Substitutions in a helical minibinder designed against NrdR

The starting design was a 65-residue, three-helix minibinder that laid its first two helices against the transcriptional repressor NrdR from Halorhodospira halophila. All structures and changes in binding were computational predictions, and none was confirmed by measurement.

Target sequence: MRCPYCQNADTRVVDSRLIGEGEQVRRRRQCPSCGERFTTHEAPELVYPRVVKSDGRREAFDEDKLRLGFRRALEKRPVATEAVEAAVRRVCKRVSGAGEREVAANVIGEYVMEELRELDVVAYVRFASVYRRFEDVGAFREVIEGLEQHRRDDD

Starting binder sequence: SEEREEEDRKELMELIRNLIAQAKEQGKHKEWKILLFRLLRIFASYYSPKTIEEAKQLVNEELSQ

Co-folded model of the target and the binder:
């Protein structure tokens, strides 16, 4: 890999660490020519389906858009950054692992809802109320009943 | 802190106003009111008693039936 400082063609790895539960490699590199050190990240390249919107439009799956959705729902909530990133990775894996060329946007929304329910109940309700708006009182009742059942099971 | 509690209050009240607005669009105010009180019982673990009472008052004011 080329040095970003002096453009020497060959830099060497001086340290490697697995991060993201082994799904990413962080490497520390050093240029033998100028002595500068820098960090690189290595991850598998996932192939994502296109996202089909409710109006039939198709768009590329955007991991950054997904991450922003989690951050908005979890704003000011006491949830560790690592837990949020793990949730994002799990959704990305489900979307890419289905083997389909297209995925409905509402299916991705359901994956996000499942992750938020485990991360933070307030964020879960906040996301549900904004993302899909409760189409009727029955949809809201189902959310409330599910949360009440979860609390009893934890006892 | 007072700043954190005030921000928590604003966050809860914004969510409750949004749900009230959805309830008003659909009708069935009595059922929505009951469910919102059940939600606030769940949320009592995350917000101060004063904040929860303020939210209950808003629900009563906006969905009185």
């Amino acid at each position: 890999m080329r040095c970003p400082y002096c453009q020497n063609a060959d830099t060497r790895v001086v340290d490697s660490r697995l991060i993201g539960e082994g799904e990413q490699v962080r490497r520390r590199r050093q240029c033998p020519s100028c002595g500068e050190r820098f960090t690189t990240h290595e991850a598998p390249e996932l192939v994502y389906p296109r996202v089909v919107k409710s109006d039939g439009r198709r768009e590329a799956f955007d991991e950054d858009k997904l991450r922003l959705g989690f951050r908005r729902a979890l704003e000011k909530r006491p949830v560790a950054t690592e837990a949020v990133e793990a949730a994002v990775r799990r959704v990305c894996k489900r979307v890419s692992g289905a083997g389909e060329r297209e995925v409905a946007a509402n299916v991705i929304g359901e994956y996000v809802m499942e992750e938020l329910r485990e991360l933070d109940v307030v964020a879960y309700v906040r996301f549900a109320s904004v993302y899909r708006r409760f189409e009727d009182v029955g949809a809201f009742r189902e959310v409330i009943e599910g949360l009440e059942q979860h609390r009893r099971d934890d006892d | 802190s007072e700043e954190r509690e005030e921000e928590d209050r604003k966050e809860l009240m914004e969510l409750i106003r949004n749900l009230i607005a959805q309830a008003k669009e659909q009708g069935k105010h009595k059922e929505w009111k009951i469910l919102l009180f059940r939600l606030l019982r769940i949320f009592a673990s995350y917000y101060s008693p004063k904040t929860i009472e303020e939210a209950k008052q808003l629900v009563n004011e906006e969905l009185s039936q």

Binder residues Leu19, Trp32, Leu35, Leu36 and Leu39 surrounded the target's Phe140, while Phe43, Tyr46 and Tyr47 covered its Val122. Polar side chains on helix 1 met the target's Arg126, Ser129 and the loop from Arg133 to Asp136. Throughout, positions up to 65 belong to the binder and higher numbers to the target. Each design was built from and compared with the reference, the best design so far, initially the starting sequence.

Design 1 carried E11N/L19V/L35R. Glu11 had paired with target Arg126, and both leucines had rested on Phe140. Incorporating these substitutions was predicted to reduce affinity sharply, and no reliable binding arrangement emerged. Arginine at 35 would bring charge to a nonpolar patch beside target Arg141, a plausible liability.

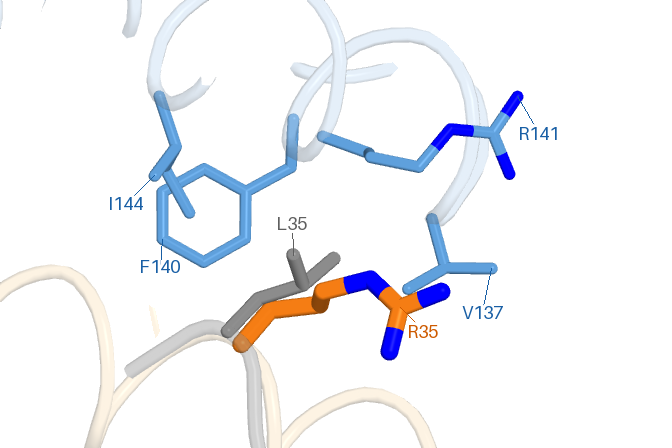
L35R near target Val137, Phe140, Arg141 and Ile144, with the old side chain gray, the new one orange and target residues blue. Each close-up shows one of several predicted models, with close polar atoms joined by dashes; only those that persist from model to model count as bonds in the text.

Design 2 introduced E25P/L36P/R38E/Y46F. Glu25 and Arg38 had formed salt bridges with target Arg133 and Glu148, Leu36 had touched Phe140, and Tyr46 had covered Val121 and Val122. When this set was modeled, the complex was severely destabilized and its geometry uncertain. The prolines probably disrupted both binding helices, and Glu38 may have repelled Glu148.

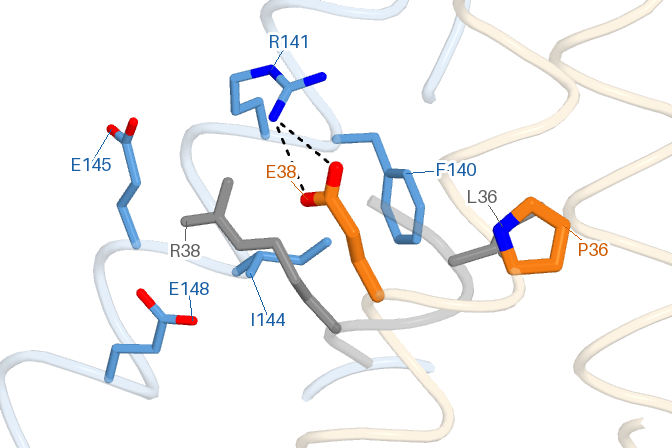
R38E and L36P with target Phe140, Arg141, Ile144, Glu145 and Glu148.

Design 3 combined Q26N/A55G/E61K. Gln26 had hydrogen-bonded to the target backbone at Phe134 and Val137; the other two sites, on helix 3, had no steady target contact. The computed call was no appreciable difference. The shorter Asn26 kept only the bond to Phe134 and leaned on Glu135, suggesting that the other bond was dispensable.

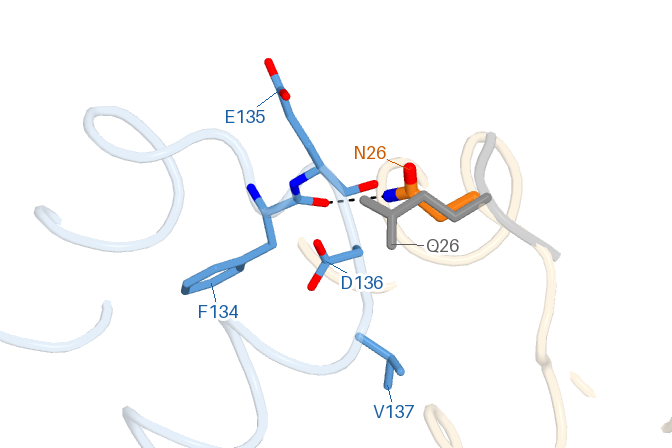
Q26N with target Phe134, Glu135, Asp136 and Val137.

Design 4 carried E11A/L19I/Q26D/Y46H, replacing the partner of target Arg126, a leucine on Ser129, Phe134 and Phe140, the loop-binding glutamine and the tyrosine over Val121 and Val122. These substitutions made predicted binding essentially no different. Ile19 stayed on Phe140, Asp26 bonded to the Val137 backbone and His46 met Val121. Ala11 gave up the salt bridge, perhaps offset by a new one between binder Asp8 and target Arg77.

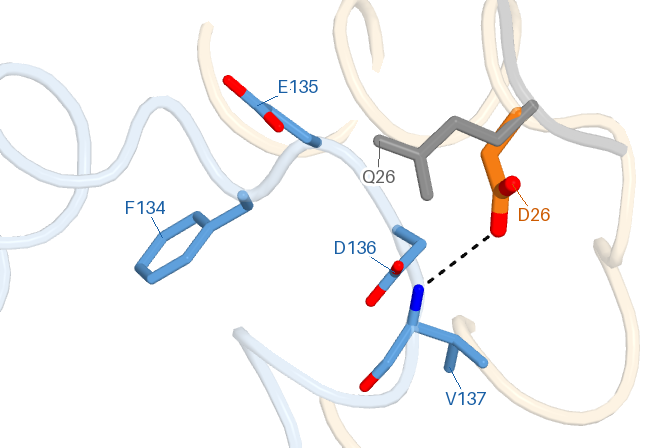
Q26D beside the target segment from Phe134 to Val137.

Design 5 introduced E25Y/E31M/L35Y/F43Y. The glutamates had paired with target Arg133 and Arg141, Leu35 had lain against Phe140 and Arg141, and Phe43 against Val122 and Val125. This variant was predicted to bind less strongly. Tyr35 and Tyr43 extended to Ile144 and Val121, respectively, but both salt bridges disappeared, and the added packing apparently did not compensate.

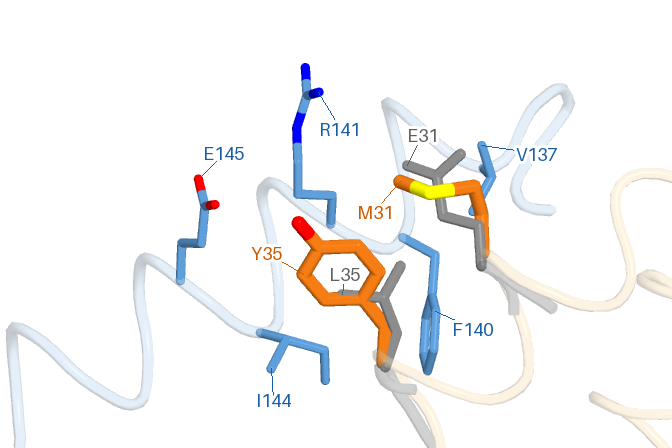
L35Y and E31M with target Val137, Phe140, Arg141, Ile144 and Glu145.

Design 6 combined H29N/I34E/A44E/Y46H on helix 2. Only Tyr46 had touched the target consistently, at Val121 and Val122. With these substitutions, the modeled complex remained about as stable as before. His46 covered both valines and the other three positions stayed clear, suggesting that tyrosine itself was not required.

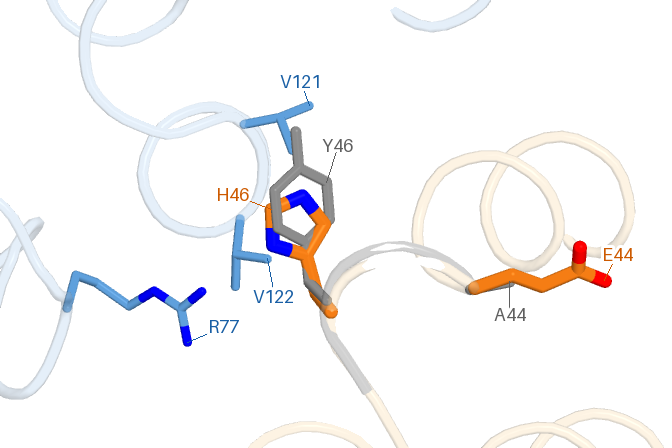
Y46H and A44E with target Arg77, Val121 and Val122.

Design 7 carried L19I/Q26I/K50R. Leu19 had contacted target Ser129, Phe134 and Phe140, Gln26 had bonded to the loop backbone, and Lys50 had lain outside the interface. Incorporating the three was predicted to boost affinity, and this design became the reference. Ile19 retained Ser129 and Phe140, Ile26 settled against Phe134 and Asp136, and Arg50 remained uninvolved. Nonpolar packing may have suited the loop better than exposed hydrogen bonds, which compete with water, although no substitution was isolated.

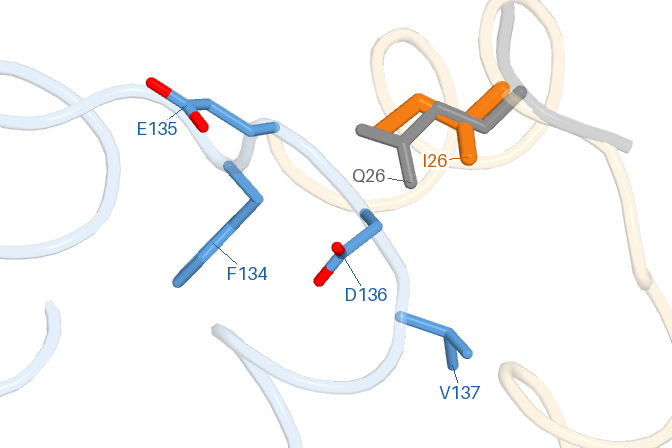
Q26I with target Phe134, Glu135, Asp136 and Val137.

Design 8 introduced E7K/E11S/L15I/L35I. In the new reference, Glu7 had paired with target Lys76 and Glu11 with Arg77 and Arg126; Leu15 had touched Val125 and Arg126, and Leu35 had spanned Phe140, Arg141 and Ile144. When this set was modeled, the complex was greatly destabilized. Those salt bridges vanished, though Ser11 hydrogen-bonded to Arg126, and Ile15 lost Val125. Ile35 kept its partners, but binder Leu39 left Phe140, so both charge pairing and core packing may have suffered.

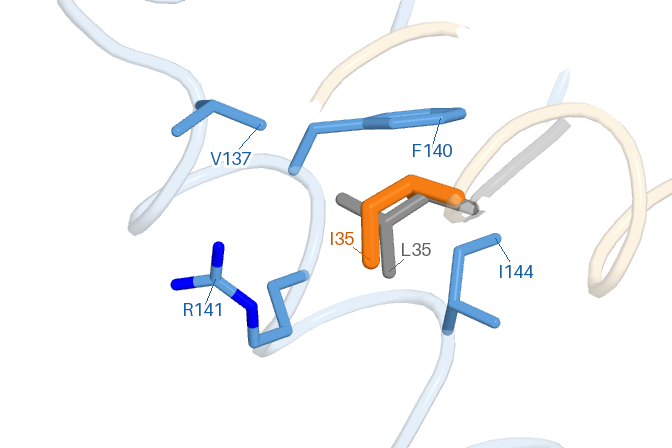
L35I with target Val137, Phe140, Arg141 and Ile144.

Design 9 combined I19L/E25F/L35I/F43Y. Ile19 and Leu35 had flanked target Phe140, Glu25 had paired with Arg133, and Phe43 had covered Val121, Val122 and Val125. The computed call was much worse. Leu19 traded Ser129 for Phe134, Tyr43 added a bond to the Val121 backbone, and Phe25 found no steady partner. Leu39 again came off Phe140, hinting that branching close to the backbone at 35 disturbed its neighbors.

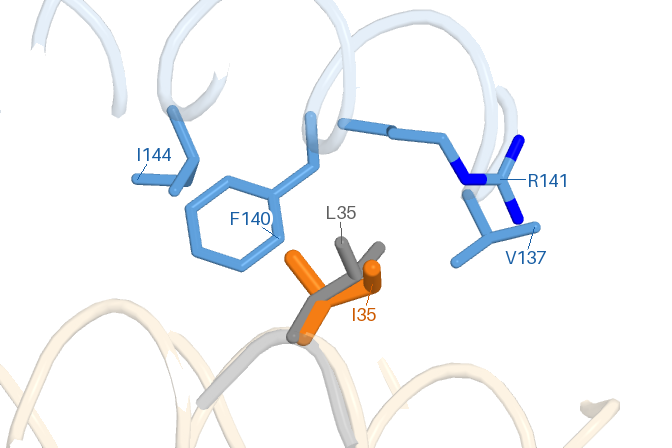
L35I and the target's Val137, Phe140, Arg141 and Ile144.

Design 10 carried E31D/L39F/S45G. Glu31 had rested on target Val137, Leu39 had bridged Val125, Phe140 and Ile144, and Ser45 had grazed Arg151. These substitutions made predicted binding far weaker. Asp31 kept Val137, but Phe39 lost Phe140 and binder Phe43 lost Val125. The ring probably fitted poorly in the leucine's space, and Gly45, now out of contact, may have loosened the helix.

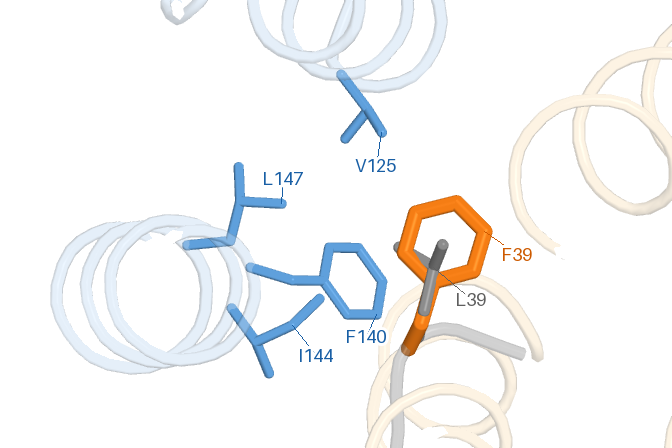
L39F with target Val125, Phe140, Ile144 and Leu147.

Design 11 introduced R4K/R41K/S45P/E61R, at sites whose only target contact was the glancing one between Ser45 and Arg151. This variant was expected to bind about as strongly as the reference. None of the new residues engaged the target. Proline was perhaps tolerated because position 45 lay near the end of helix 2.

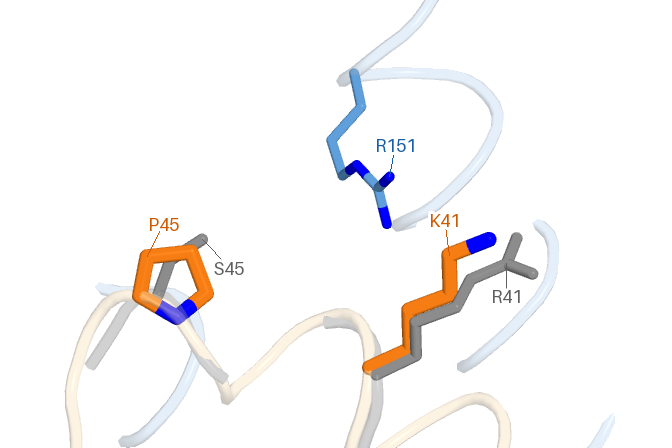
S45P and R41K with target Arg151.

Design 12 combined R38Q/R41K/A44E/Y46I. Arg38 had lain on target Ile144 and paired with Glu148, Tyr46 had covered Val121 and Val122, and the other two had no steady contact. Owing to these substitutions, the modeled complex strengthened, and this design became the reference. Gln38 only brushed Ile144, Ile46 kept just Val122, and Lys41 and Glu44 stayed clear. The reduced contacts did not explain the gain. R41K and A44E had each appeared in neutral designs, pointing tentatively to position 38 or 46.

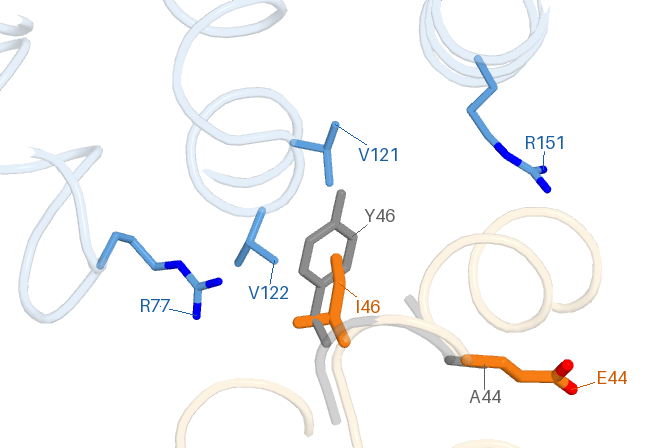
Y46I and A44E with target Arg77, Val121, Val122 and Arg151.

Design 13 carried Q22R/E31Q/L35I. Gln22 had bonded to the target backbone at Ser129 and Phe134, Glu31 had paired with Arg141, and Leu35 had spanned Phe140, Arg141 and Ile144. Incorporating these was predicted to reduce affinity greatly. Arg22 lost the bonds and approached the like-charged Arg133, whose salt bridge with Glu25 broke, probably through repulsion. Gln31 kept only Val137, Ile35 traded Ile144 for Val137, and Leu39 once more left Phe140.

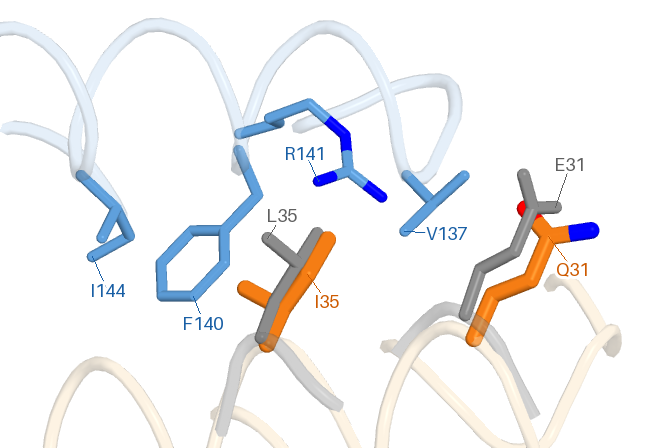
L35I and E31Q with target Val137, Phe140, Arg141 and Ile144.

Design 14 introduced N18F/E25K/Q38R/I46Y. Asn18 had lightly touched target Ser129, Val130 and Arg133, Glu25 had paired with Arg133, Gln38 had brushed Ile144, and Ile46 had rested on Val122. When this set was modeled, the complex was strongly destabilized. Arg38 and Tyr46 recovered their original contacts and Phe18 lay on Ser129, but Lys25 had no partner and Gln22 lost its bond to Ser129. Charge reversal beside Arg133 was a likely contributor, alongside the two reversions.

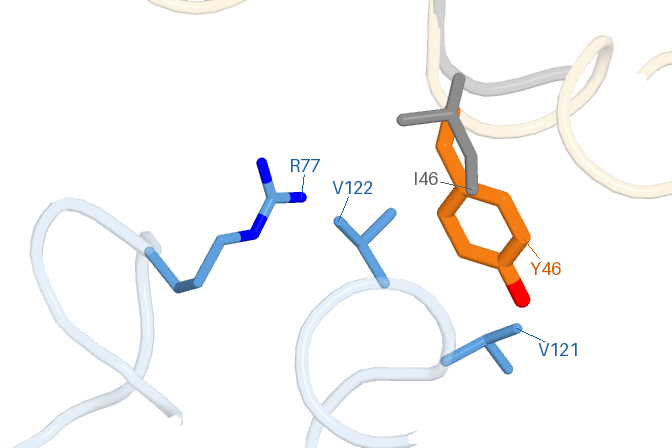
I46Y with target Arg77, Val121 and Val122.

Design 15 combined E25Y/L35S/L39I, replacing the partner of target Arg133 and two leucines that shared Phe140 and Ile144. The computed call was far worse. Tyr25 made no lasting contact, Ser35 reached only Phe140, and Ile39 lost Val125. The small, polar serine probably left the nonpolar patch underfilled.

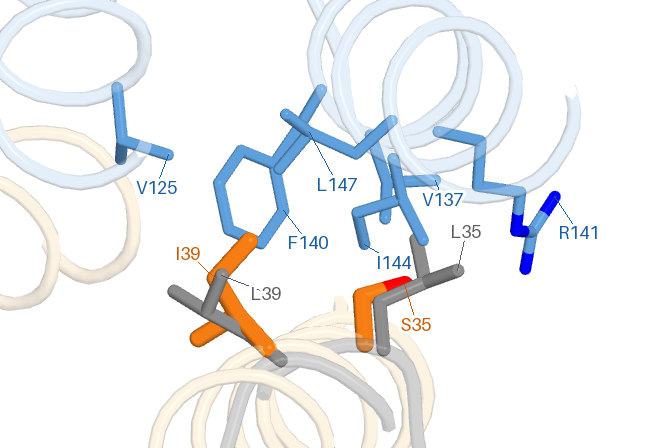
L39I and L35S with target Val125, Val137, Phe140, Arg141, Ile144 and Leu147.

Design 16 carried L15Y/I19V/L35P/F43L. Leu15 and Phe43 had shared target Val125, while Ile19 and Leu35 had shared Phe140. These substitutions made predicted binding much weaker. Tyr15 shifted from Arg126 to Ser129, Val19 lost Ser129, Pro35 lost Ile144, and Leu43 only skimmed Val121 and Val125. Smaller side chains and a mid-helix proline likely eroded the core together.

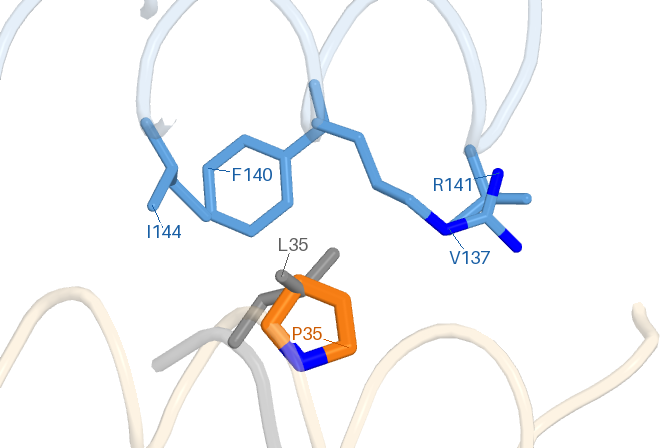
L35P with target Val137, Phe140, Arg141 and Ile144.

Design 17 introduced E11P/I19P/E25Q/L39Q. The glutamates had engaged target Arg77, Arg126 and Arg133, and Ile19 and Leu39 had contacted Phe140. This variant was predicted to bind far less strongly, and could not be placed on the target with confidence. Two prolines probably distorted helix 1, while Gln39 would put a polar amide in the nonpolar core.

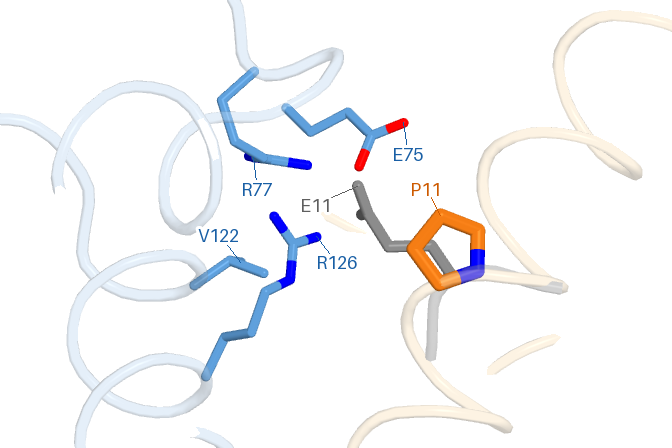
E11P, with the variant laid onto the reference's pose, near target Glu75, Arg77, Val122 and Arg126.

Design 18 combined E11Q/L35M/L39Y/I42Y. Glu11 had paired with target Arg77 and Arg126, the leucines had covered Phe140 and Ile144, and Ile42 had met Leu147, Glu148 and Arg151. Owing to these substitutions, the modeled complex weakened drastically, leaving no trustworthy orientation. Two tyrosines one helical turn apart may have overfilled the interface.

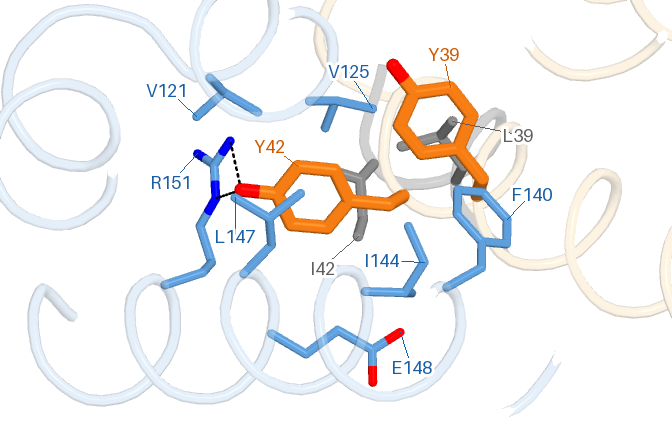
I42Y and L39Y with target Val121, Val125, Phe140, Ile144, Leu147, Glu148 and Arg151.

Design 19 carried E11Q/I19W/E31W. The glutamates had formed salt bridges with target Arg77, Arg126 and Arg141, and Ile19 had touched Ser129 and Phe140. Incorporating these was predicted to reduce affinity substantially. Trp19 reached further, to Val125 and Phe134, but its bulk may have displaced Gln22, which lost its bond to Phe134. Gln11 retained only a hydrogen bond to Arg77, and Trp31 only packing on Val137.

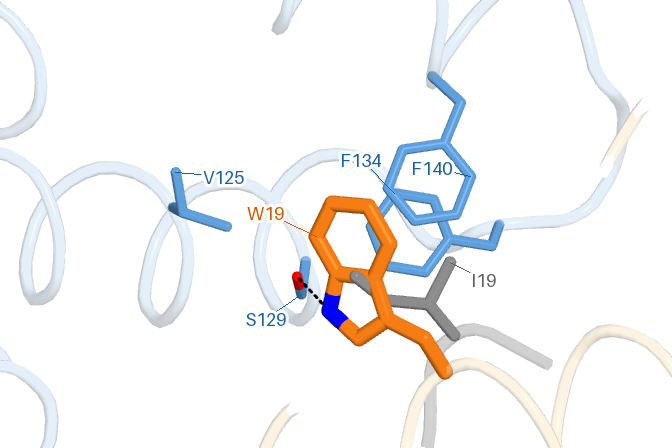
I19W with target Val125, Ser129, Phe134 and Phe140.

Design 12 was the best overall, carrying L19I/Q26I/K50R from design 7 together with R38Q/R41K/A44E/Y46I. Its interface was confidently modeled, and it was predicted to bind far better than the starting design.

Final binder sequence: SEEREEEDRKELMELIRNIIAQAKEIGKHKEWKILLFQLLKIFESIYSPRTIEEAKQLVNEELSQ

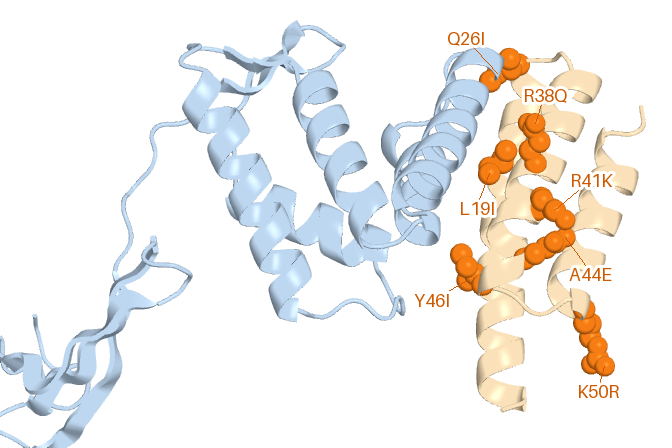
The final complex, with the target pale blue, the binder pale orange and side chains differing from the start as orange spheres.

Because substitutions always came in groups, individual preferences remained inferences. The predictions favored a closely fitted nonpolar core: Ile19, Trp32, Leu35, Leu36 and Leu39 around target Phe140, Leu15 and Phe43 on Val125, and Ile42 against Leu147. Every design replacing Leu35 or Leu39 fared worse, even with isoleucine. At the edges, the favored design had isoleucine at 26 and 46 and neutral glutamine at 38, although 26 and 46 also tolerated polar residues.

Around this core, the predictions favored Gln22 bonded to the target backbone and glutamates facing target arginines: Glu25 at Arg133, Glu31 at Arg141 and, less strictly, Glu11 at Arg77 and Arg126. They disfavored positive charge near those arginines, larger rings at 19, 35 or 39, small or polar residues in the core, and prolines within the binding stretches of the helices.